Q: The target is a bacterial polymerase beta nucleotidyltransferase domain-containing protein, possibly one domain of it: MGINSVYDGGKEENYNMNIMPVSELIDKVEEICKANGVKRLDLFGSFATGTATDTSDIDFVVYGCEDILELEEALEEIPTLRKIDIFDYENIHNEFLLEDIKKYGKQIY

The starting design is an 87-residue minibinder: PSEEERRIERRIDELVEEIDELLKKVAKALEEFAKRPGGKEVEEIYEQAKEDAEKAKEYRNSDIRRALQELVHIRNVLRILLKAMQQ

The two are predicted to dock like this:
């Protein structure tokens, strides 16, 4: 039984790897973002469009983040094998990405 | 270089040192763990993390923020693998 089987959304356990359900991961990201002064948080990418798989990165857009480095360091505390991608809205200059965020993003708060 | 770039460079140095140490610990644990059911999958994740760490070190010269982000992820993967193998 490989490590990939323990990534499957909390349906498998007892390998000394606690697989965090995606809903719990999102809740923890929200808590940390609020604690770091982030004014708004969106879910983006495959999780916002419902096309995510067991190996998909989880993408977030943060708004009003004063210190992105502190936020990213705080997010290190989350014990997940899933890659967390943070898009700092005020530092995005790609107009196509901004339009995609507006069109496909799902506001968490 | 800006103060922000100096902060990132310092953080990357810390992560690289930690990752190098974690790679050694994970490789040692894999000497026995790779023989167990599921051990080959852990070994594959380790090898990918090792490769990704080298790539992230190369990005450092051209995209320091991307390098930082990748190294944080790699460090977390290695920590989780090591914890899983220490049962």
């Amino acid at each position: 039984m490989g490590i990939n089987s323990v990534y499957d959304g909390g349906k498998e356990e007892n390998y000394n790897m606690n697989i965090m359900p995606v809903s719990e991961l999102i809740d923890k990201v929200e808590e940390i973002c609020k604690a770091n002064g982030v004014k708004r948080l969106d879910l983006f990418g495959s999780f916002a469009t419902g096309t995510a798989t067991d190996t998909s990165d989880i993408d977030f857009v943060v708004y009003g983040c004063e210190d992105i480095l502190e936020l990213e360091e705080a997010l290190e505390e989350i014990p997940t094998l899933r890659k967390i991608d943070i898009f700092d809205y005020e530092n995005i200059h790609n107009e196509f990405l901004l339009e995609d965020i507006k069109k496909y993003g799902k506001q968490i708060y | 270089p800006s103060e922000e770039e100096r902060r990132i460079e310092r953080r990357i140095d810390e992560l690289v040192e930690e990752i190098d140490e974690l790679l050694k610990k994970v490789a040692k644990a894999l000497e026995e763990f790779a023989k167990r059911p599921g051990g080959k999958e852990v070994e594959e994740i380790y090898e990918q993390a090792k490769e990704d760490a080298e790539k992230a070190k190369e990005y450092r010269n051209s995209d320091i923020r991307r390098a930082l982000q990748e190294l944080v992820h790699i460090r977390n993967v290695l920590r989780i693998l090591l914890k899983a193998m220490q049962q």

How does it sit?

A: Nothing here is measured; every structure and effect on binding is a model's prediction. On binder helix 1, R7 and R11 form salt bridges with target D67 and E76, while R7 and I8 rest against target L69. Helix 2 touches target I3. Helix 3 lies along target P79 to K83, with binder E70 and R75 pairing with target K83 and E76.

Q: The first mutant combines H73I and N76Y in helix 3, where H73 rests on target K83 and N76 grazes target E76, I78 and T80. Is it a stronger binder or a weaker one?

A: A weaker one, by prediction. No reliable pose emerges, so neither mutation can be singled out.

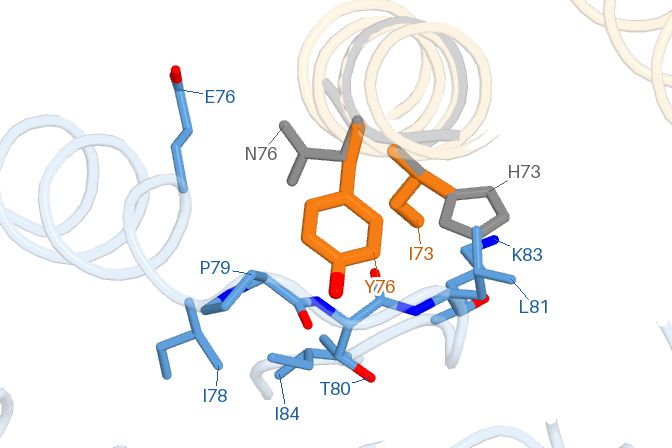
N76Y and H73I laid onto the earlier pose near target E76, T80 and K83, with old side chains gray, new ones orange and target residues blue. Throughout, dashed lines are the polar contacts of just the one model drawn; a bond that most other predictions lack is treated as absent in the text.

Q: How does binding shift, if at all, with H73G alone, at that same contact with target K83?

A: It is predicted to shift sharply downward, with no dependable pose. Glycine removes the ring's packing and may also loosen the helix.

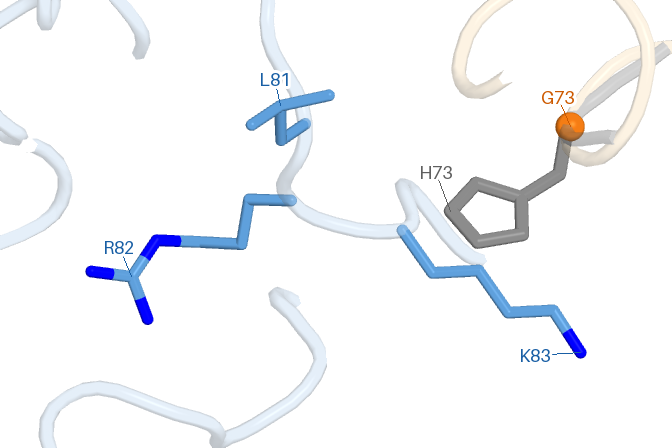
H73G laid onto the earlier pose, beside target L81, R82 and K83.

Q: Binder G38, in a loop, has no lasting target contact. Which way does G38V move affinity?

A: Neither way; predicted affinity is about unchanged. Valine reaches target V6 and Y15, apparently to little effect.

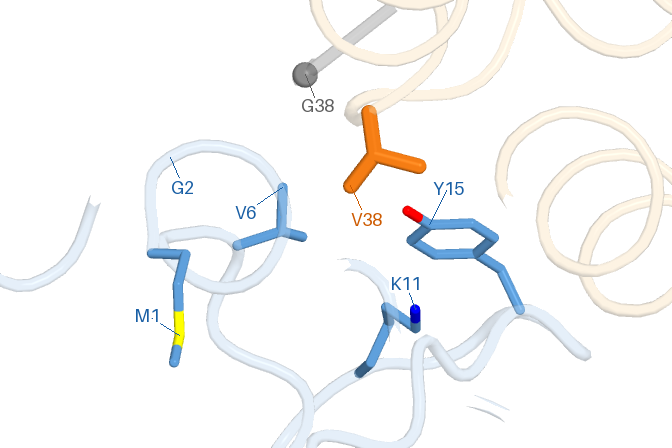
G38V near target V6 and Y15.

Q: Binder Q48 in helix 2 has no steady partner, and Q69 in helix 3 brushes target E72, D85 and I86. Do Q48E and Q69K together weaken the interaction?

A: No, the modelled interaction tightens, and this mutant becomes the baseline. K69 forms a salt bridge with target D85 while E48 stays unengaged, suggesting that the new charge pair helps, though neither mutation is isolated. Binder H73 and R75 gain hydrogen bonds to the backbone of target L81 and E76, with R75 giving up its salt bridge.

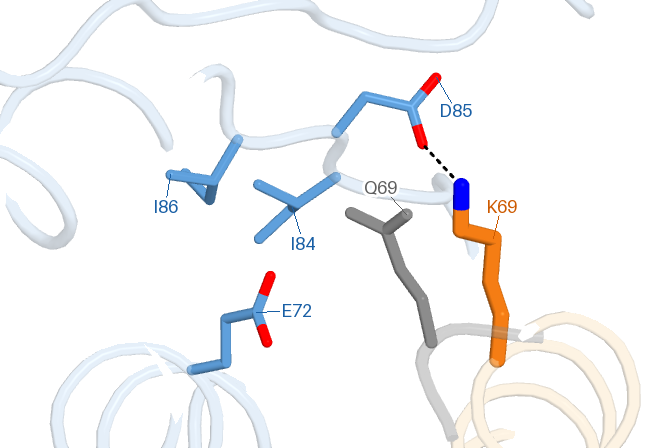
Q69K near target E72 and D85.

Q: Binder R7 contacts target D67 and L69, while the binder's own K83 has no stable contact. With R7Y and K83Y, does it hold on differently?

A: Yes, it is predicted to lose much of its hold, and its pose is uncertain. Losing the charge pair with target D67 is a plausible cause, but K83Y may contribute.

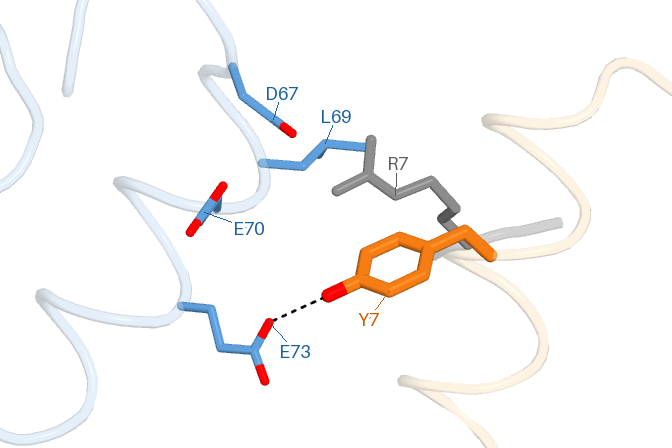
R7Y near target D67 and L69.

Q: Binder L68, in helix 3, only grazes target E76. Is the L68K mutant stronger or weaker than the baseline?

A: Much stronger in the prediction, and it becomes the baseline. K68 bridges target E72 and E76, so a positive charge probably suits this acidic patch far better than a hydrocarbon. Elsewhere, binder R11 pairs with target E77, binder V42 meets target Y15, and binder N76 hydrogen-bonds to the backbone of target T80.

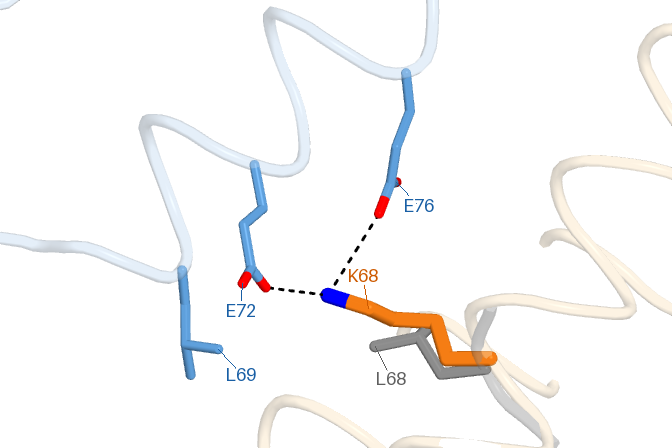
L68K near target E72 and E76.

Q: In this baseline, binder E4 rests on target L69, and binder E48 lies against target G2 and I3, bonding to the latter's backbone. How does binding shift with E4H and E48D?

A: It shows no real computed shift. H4 keeps the contact, the shorter D48 only skims target Y7, and binder R65 pairs with target E72. The baseline stays.

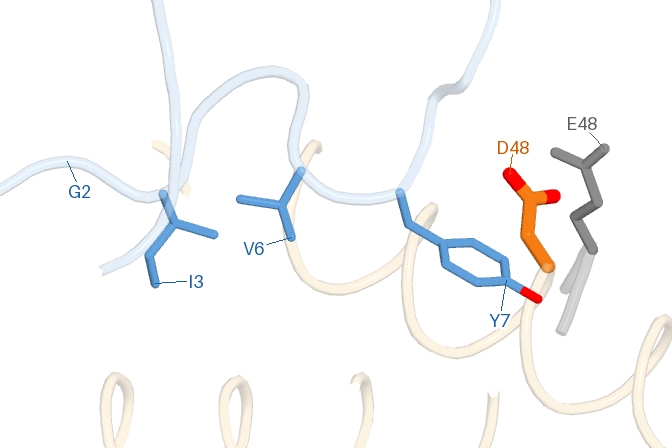
E48D near target G2, I3 and Y7.

Q: Binder H73 now touches target I3 and K83 and bonds to the backbone of target L81. Which way does affinity go with H73W plus E48Q, at the contact with target G2 and I3?

A: Downward; affinity is expected to drop. W73 keeps those contacts and adds packing on target Y7 and L81, Q48 moves to target Y7, and binder A84 leaves target M17. The larger ring may disturb the fit, though the contacts don't clearly explain the loss.

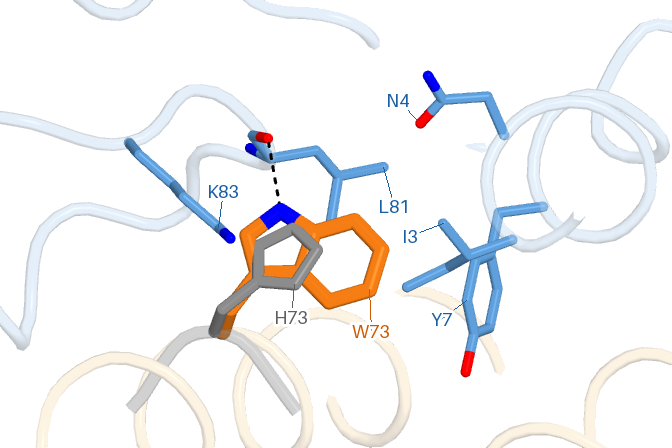
H73W among target I3, Y7, L81 and K83.

Q: Binder D52, in helix 2, sits against target I3. Does D52E weaken the interaction?

A: No, the predicted interaction is essentially unaffected. E52 only brushes target I3, suggesting that this contact matters little.

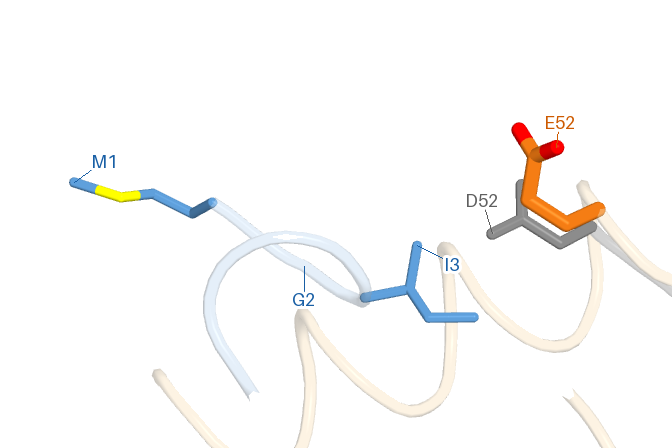
D52E near target M1, G2 and I3.

Q: Binder loop residue R36 just reaches target N14. Does R36Q change the hold?

A: Not really; the modelled hold is as before. Q36 lies against target N14 and hydrogen-bonds to it, perhaps merely replacing bonds to water.

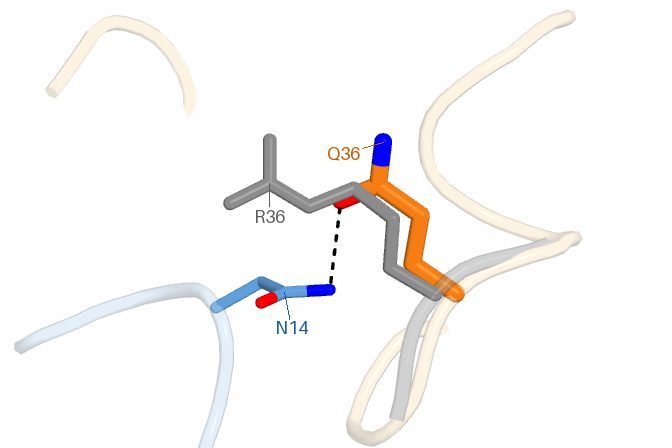
R36Q beside target N14.

Q: In helix 2, E41 pairs with target K11 and hydrogen-bonds to target Y15, while E48 meets target G2 and I3. Do E41F and E48K make a stronger binder or a weaker one?

A: Neither; it is predicted to bind equivalently. F41 settles on target V6 and Y7, and K48 has no lasting contact. Hydrophobic packing may offset the lost polar bonds.

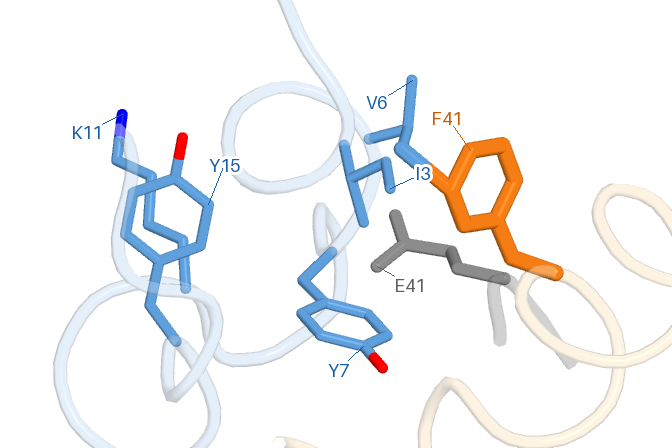
E41F near target V6, Y7, K11 and Y15.

Q: Binder E4 touches target L69, and binder loop residue P37 grazes target N14. Does binding shift with E4D and P37K?

A: Not appreciably, in the model. D4 keeps its contact, while K37 gains a salt bridge with target E13 and a backbone hydrogen bond with target N14. Solvent exposure may blunt their value.

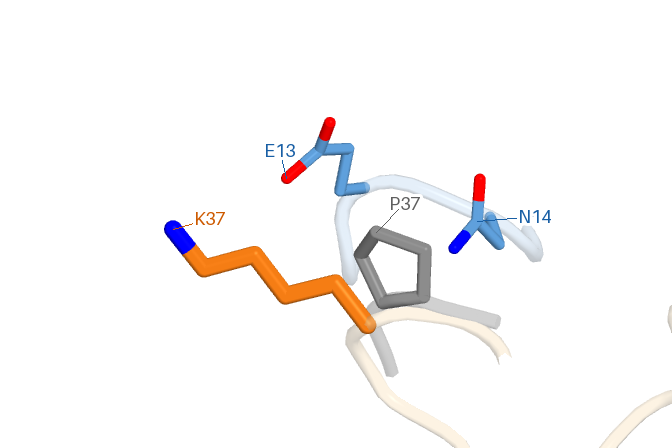
P37K near target E13 and N14.

Q: Binder F33, in helix 1, leans on target Y15. Which way does F33L shift affinity?

A: Neither way, by prediction. Leucine still meets target Y15 and adds a backbone hydrogen bond, so the aromatic ring seems dispensable.

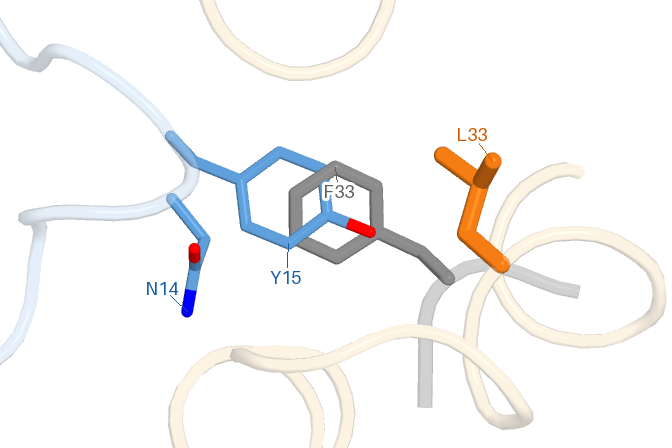
F33L near target N14 and Y15.

Q: Binder L81, in helix 3, rests on target M17. Does L81E weaken the interaction?

A: No, the computed interaction is much the same. E81 keeps that contact and hydrogen-bonds to target Y7 and Y15, while binder A84 loses target M17. The new bonds may just repay the cost of partly burying a charge.

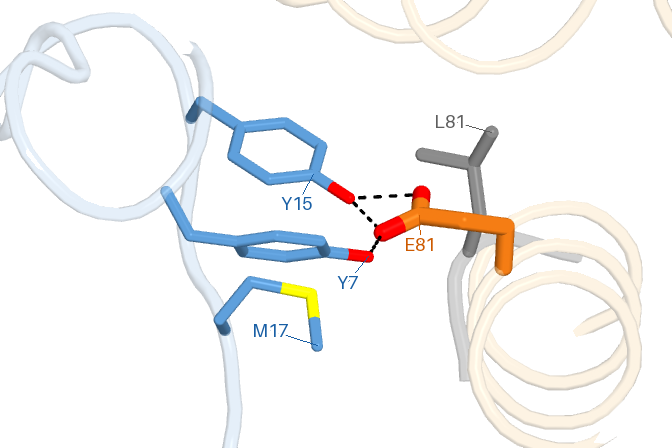
L81E among target Y7, Y15 and M17.

Q: With E48Q alone, at the contact with target G2 and I3, does the binder hold on differently?

A: Not really; the expected hold is the same, although Q48 has no steady partner. That points to H73W as the trouble in their shared mutant and, less directly, to Q69K as the source of the gain alongside Q48E.

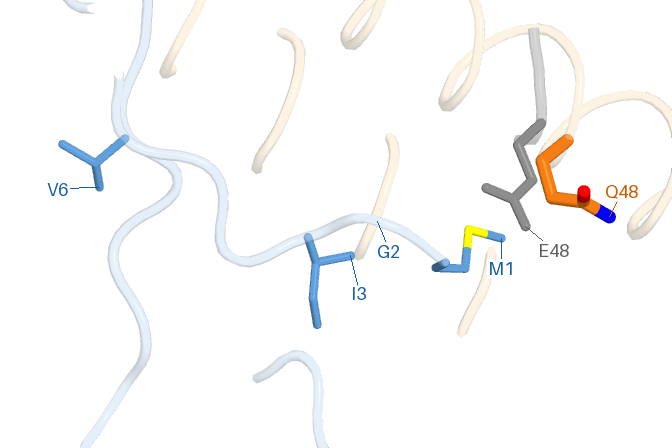
E48Q near target G2 and I3.

Q: Binder E41 engages target K11 and Y15, and V77 in helix 3 sits against target I3 and L81. Is the mutant with E41R and V77I stronger or weaker?

A: Neither, as predicted binding goes, though the pose moves. R41 only skims target G2, and I77 retains target L81. The salt bridge to target K11 again appears optional.

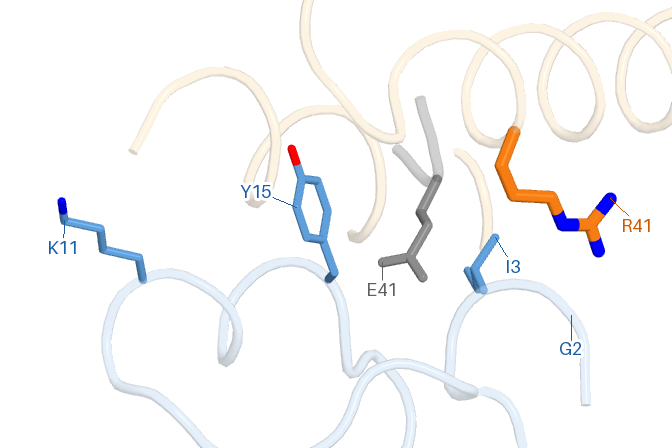
E41R near target G2, K11 and Y15.

Q: In helix 3, E70 pairs with target K83, and N76 bonds to the backbone of target T80. How does binding shift with E70Q and N76F?

A: It shifts steeply downward in the prediction. Q70 loses its partner, and F76 lies on target P79, T80 and L81 without the hydrogen bond. The pose moves, and binder V42, V77 and L81 lose packing contacts. The two polar links may keep the helix aligned, but their roles aren't separated.

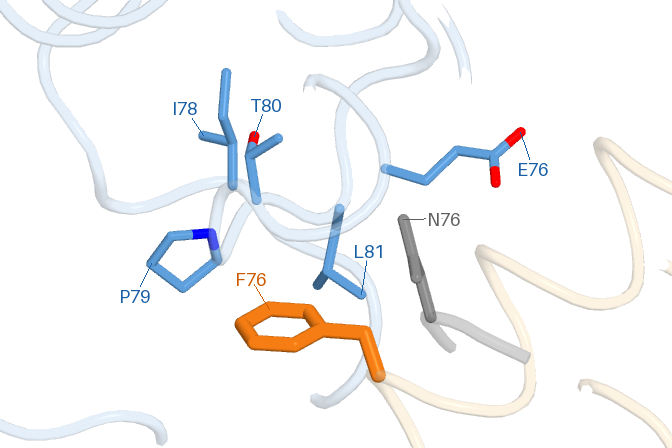
N76F near target P79, T80 and L81.

Q: Which way does affinity move with F33E, at the contact with target Y15?

A: Neither way; computed affinity stays about level. E33 hardly reaches target Y15, but binder R36 and M85 now touch it, possibly compensating.

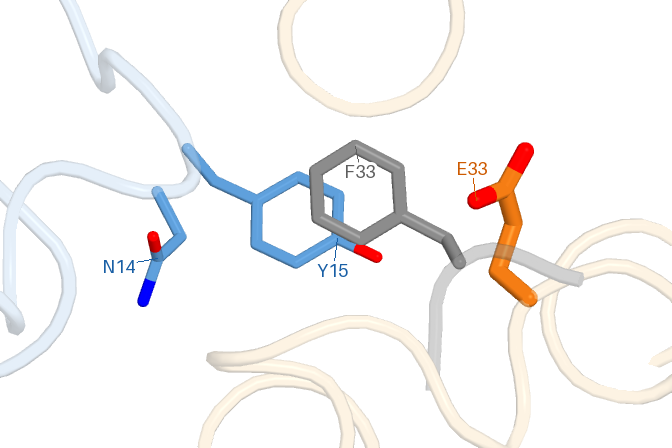
F33E near target N14 and Y15.

Q: Which design comes out best overall?

A: The one carrying Q48E, L68K and Q69K, predicted to bind far better than the start, with a confidently modelled interface: PSEEERRIERRIDELVEEIDELLKKVAKALEEFAKRPGGKEVEEIYEEAKEDAEKAKEYRNSDIRRAKKELVHIRNVLRILLKAMQQ

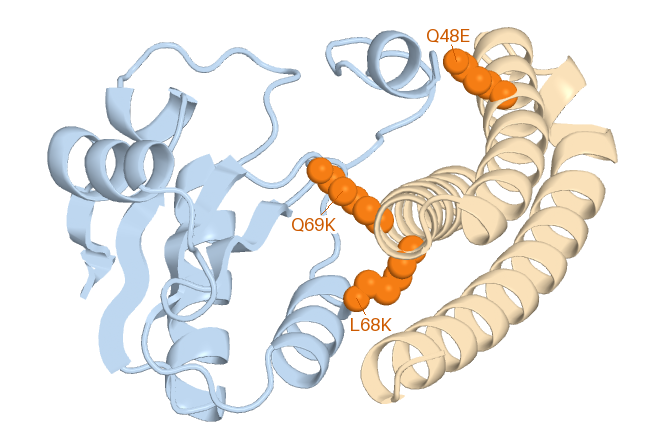
The final complex, with the target pale blue, the binder pale orange and the side chains from Q48E, L68K and Q69K as orange spheres.

Q: What does this target want from a binder?

A: The predictions favor positive side chains facing its acidic surface: most clearly binder K68 against target E72 and E76, and probably binder K69 against target D85 and binder R7 against target D67. Binder R11, R75 and R79 add salt bridges to target E77.

Along helix 3, they favor keeping H73 and probably N76, which hydrogen-bond to the target's backbone, and an acid at position 70 for target K83. Hydrophobic binder V77, I80, L81 and A84 cover target I3, M17 and L81.

They argue against glycine at binder position 73. Isoleucine or tryptophan there, and aromatics at 76 or 7, are also suspect, though each appears only in a double mutant. Binder positions 33, 36 to 38, 41, 48 and 52 tolerate the substitutions tried, but extra contacts from them to the target's N-terminal region bring no clear predicted gain.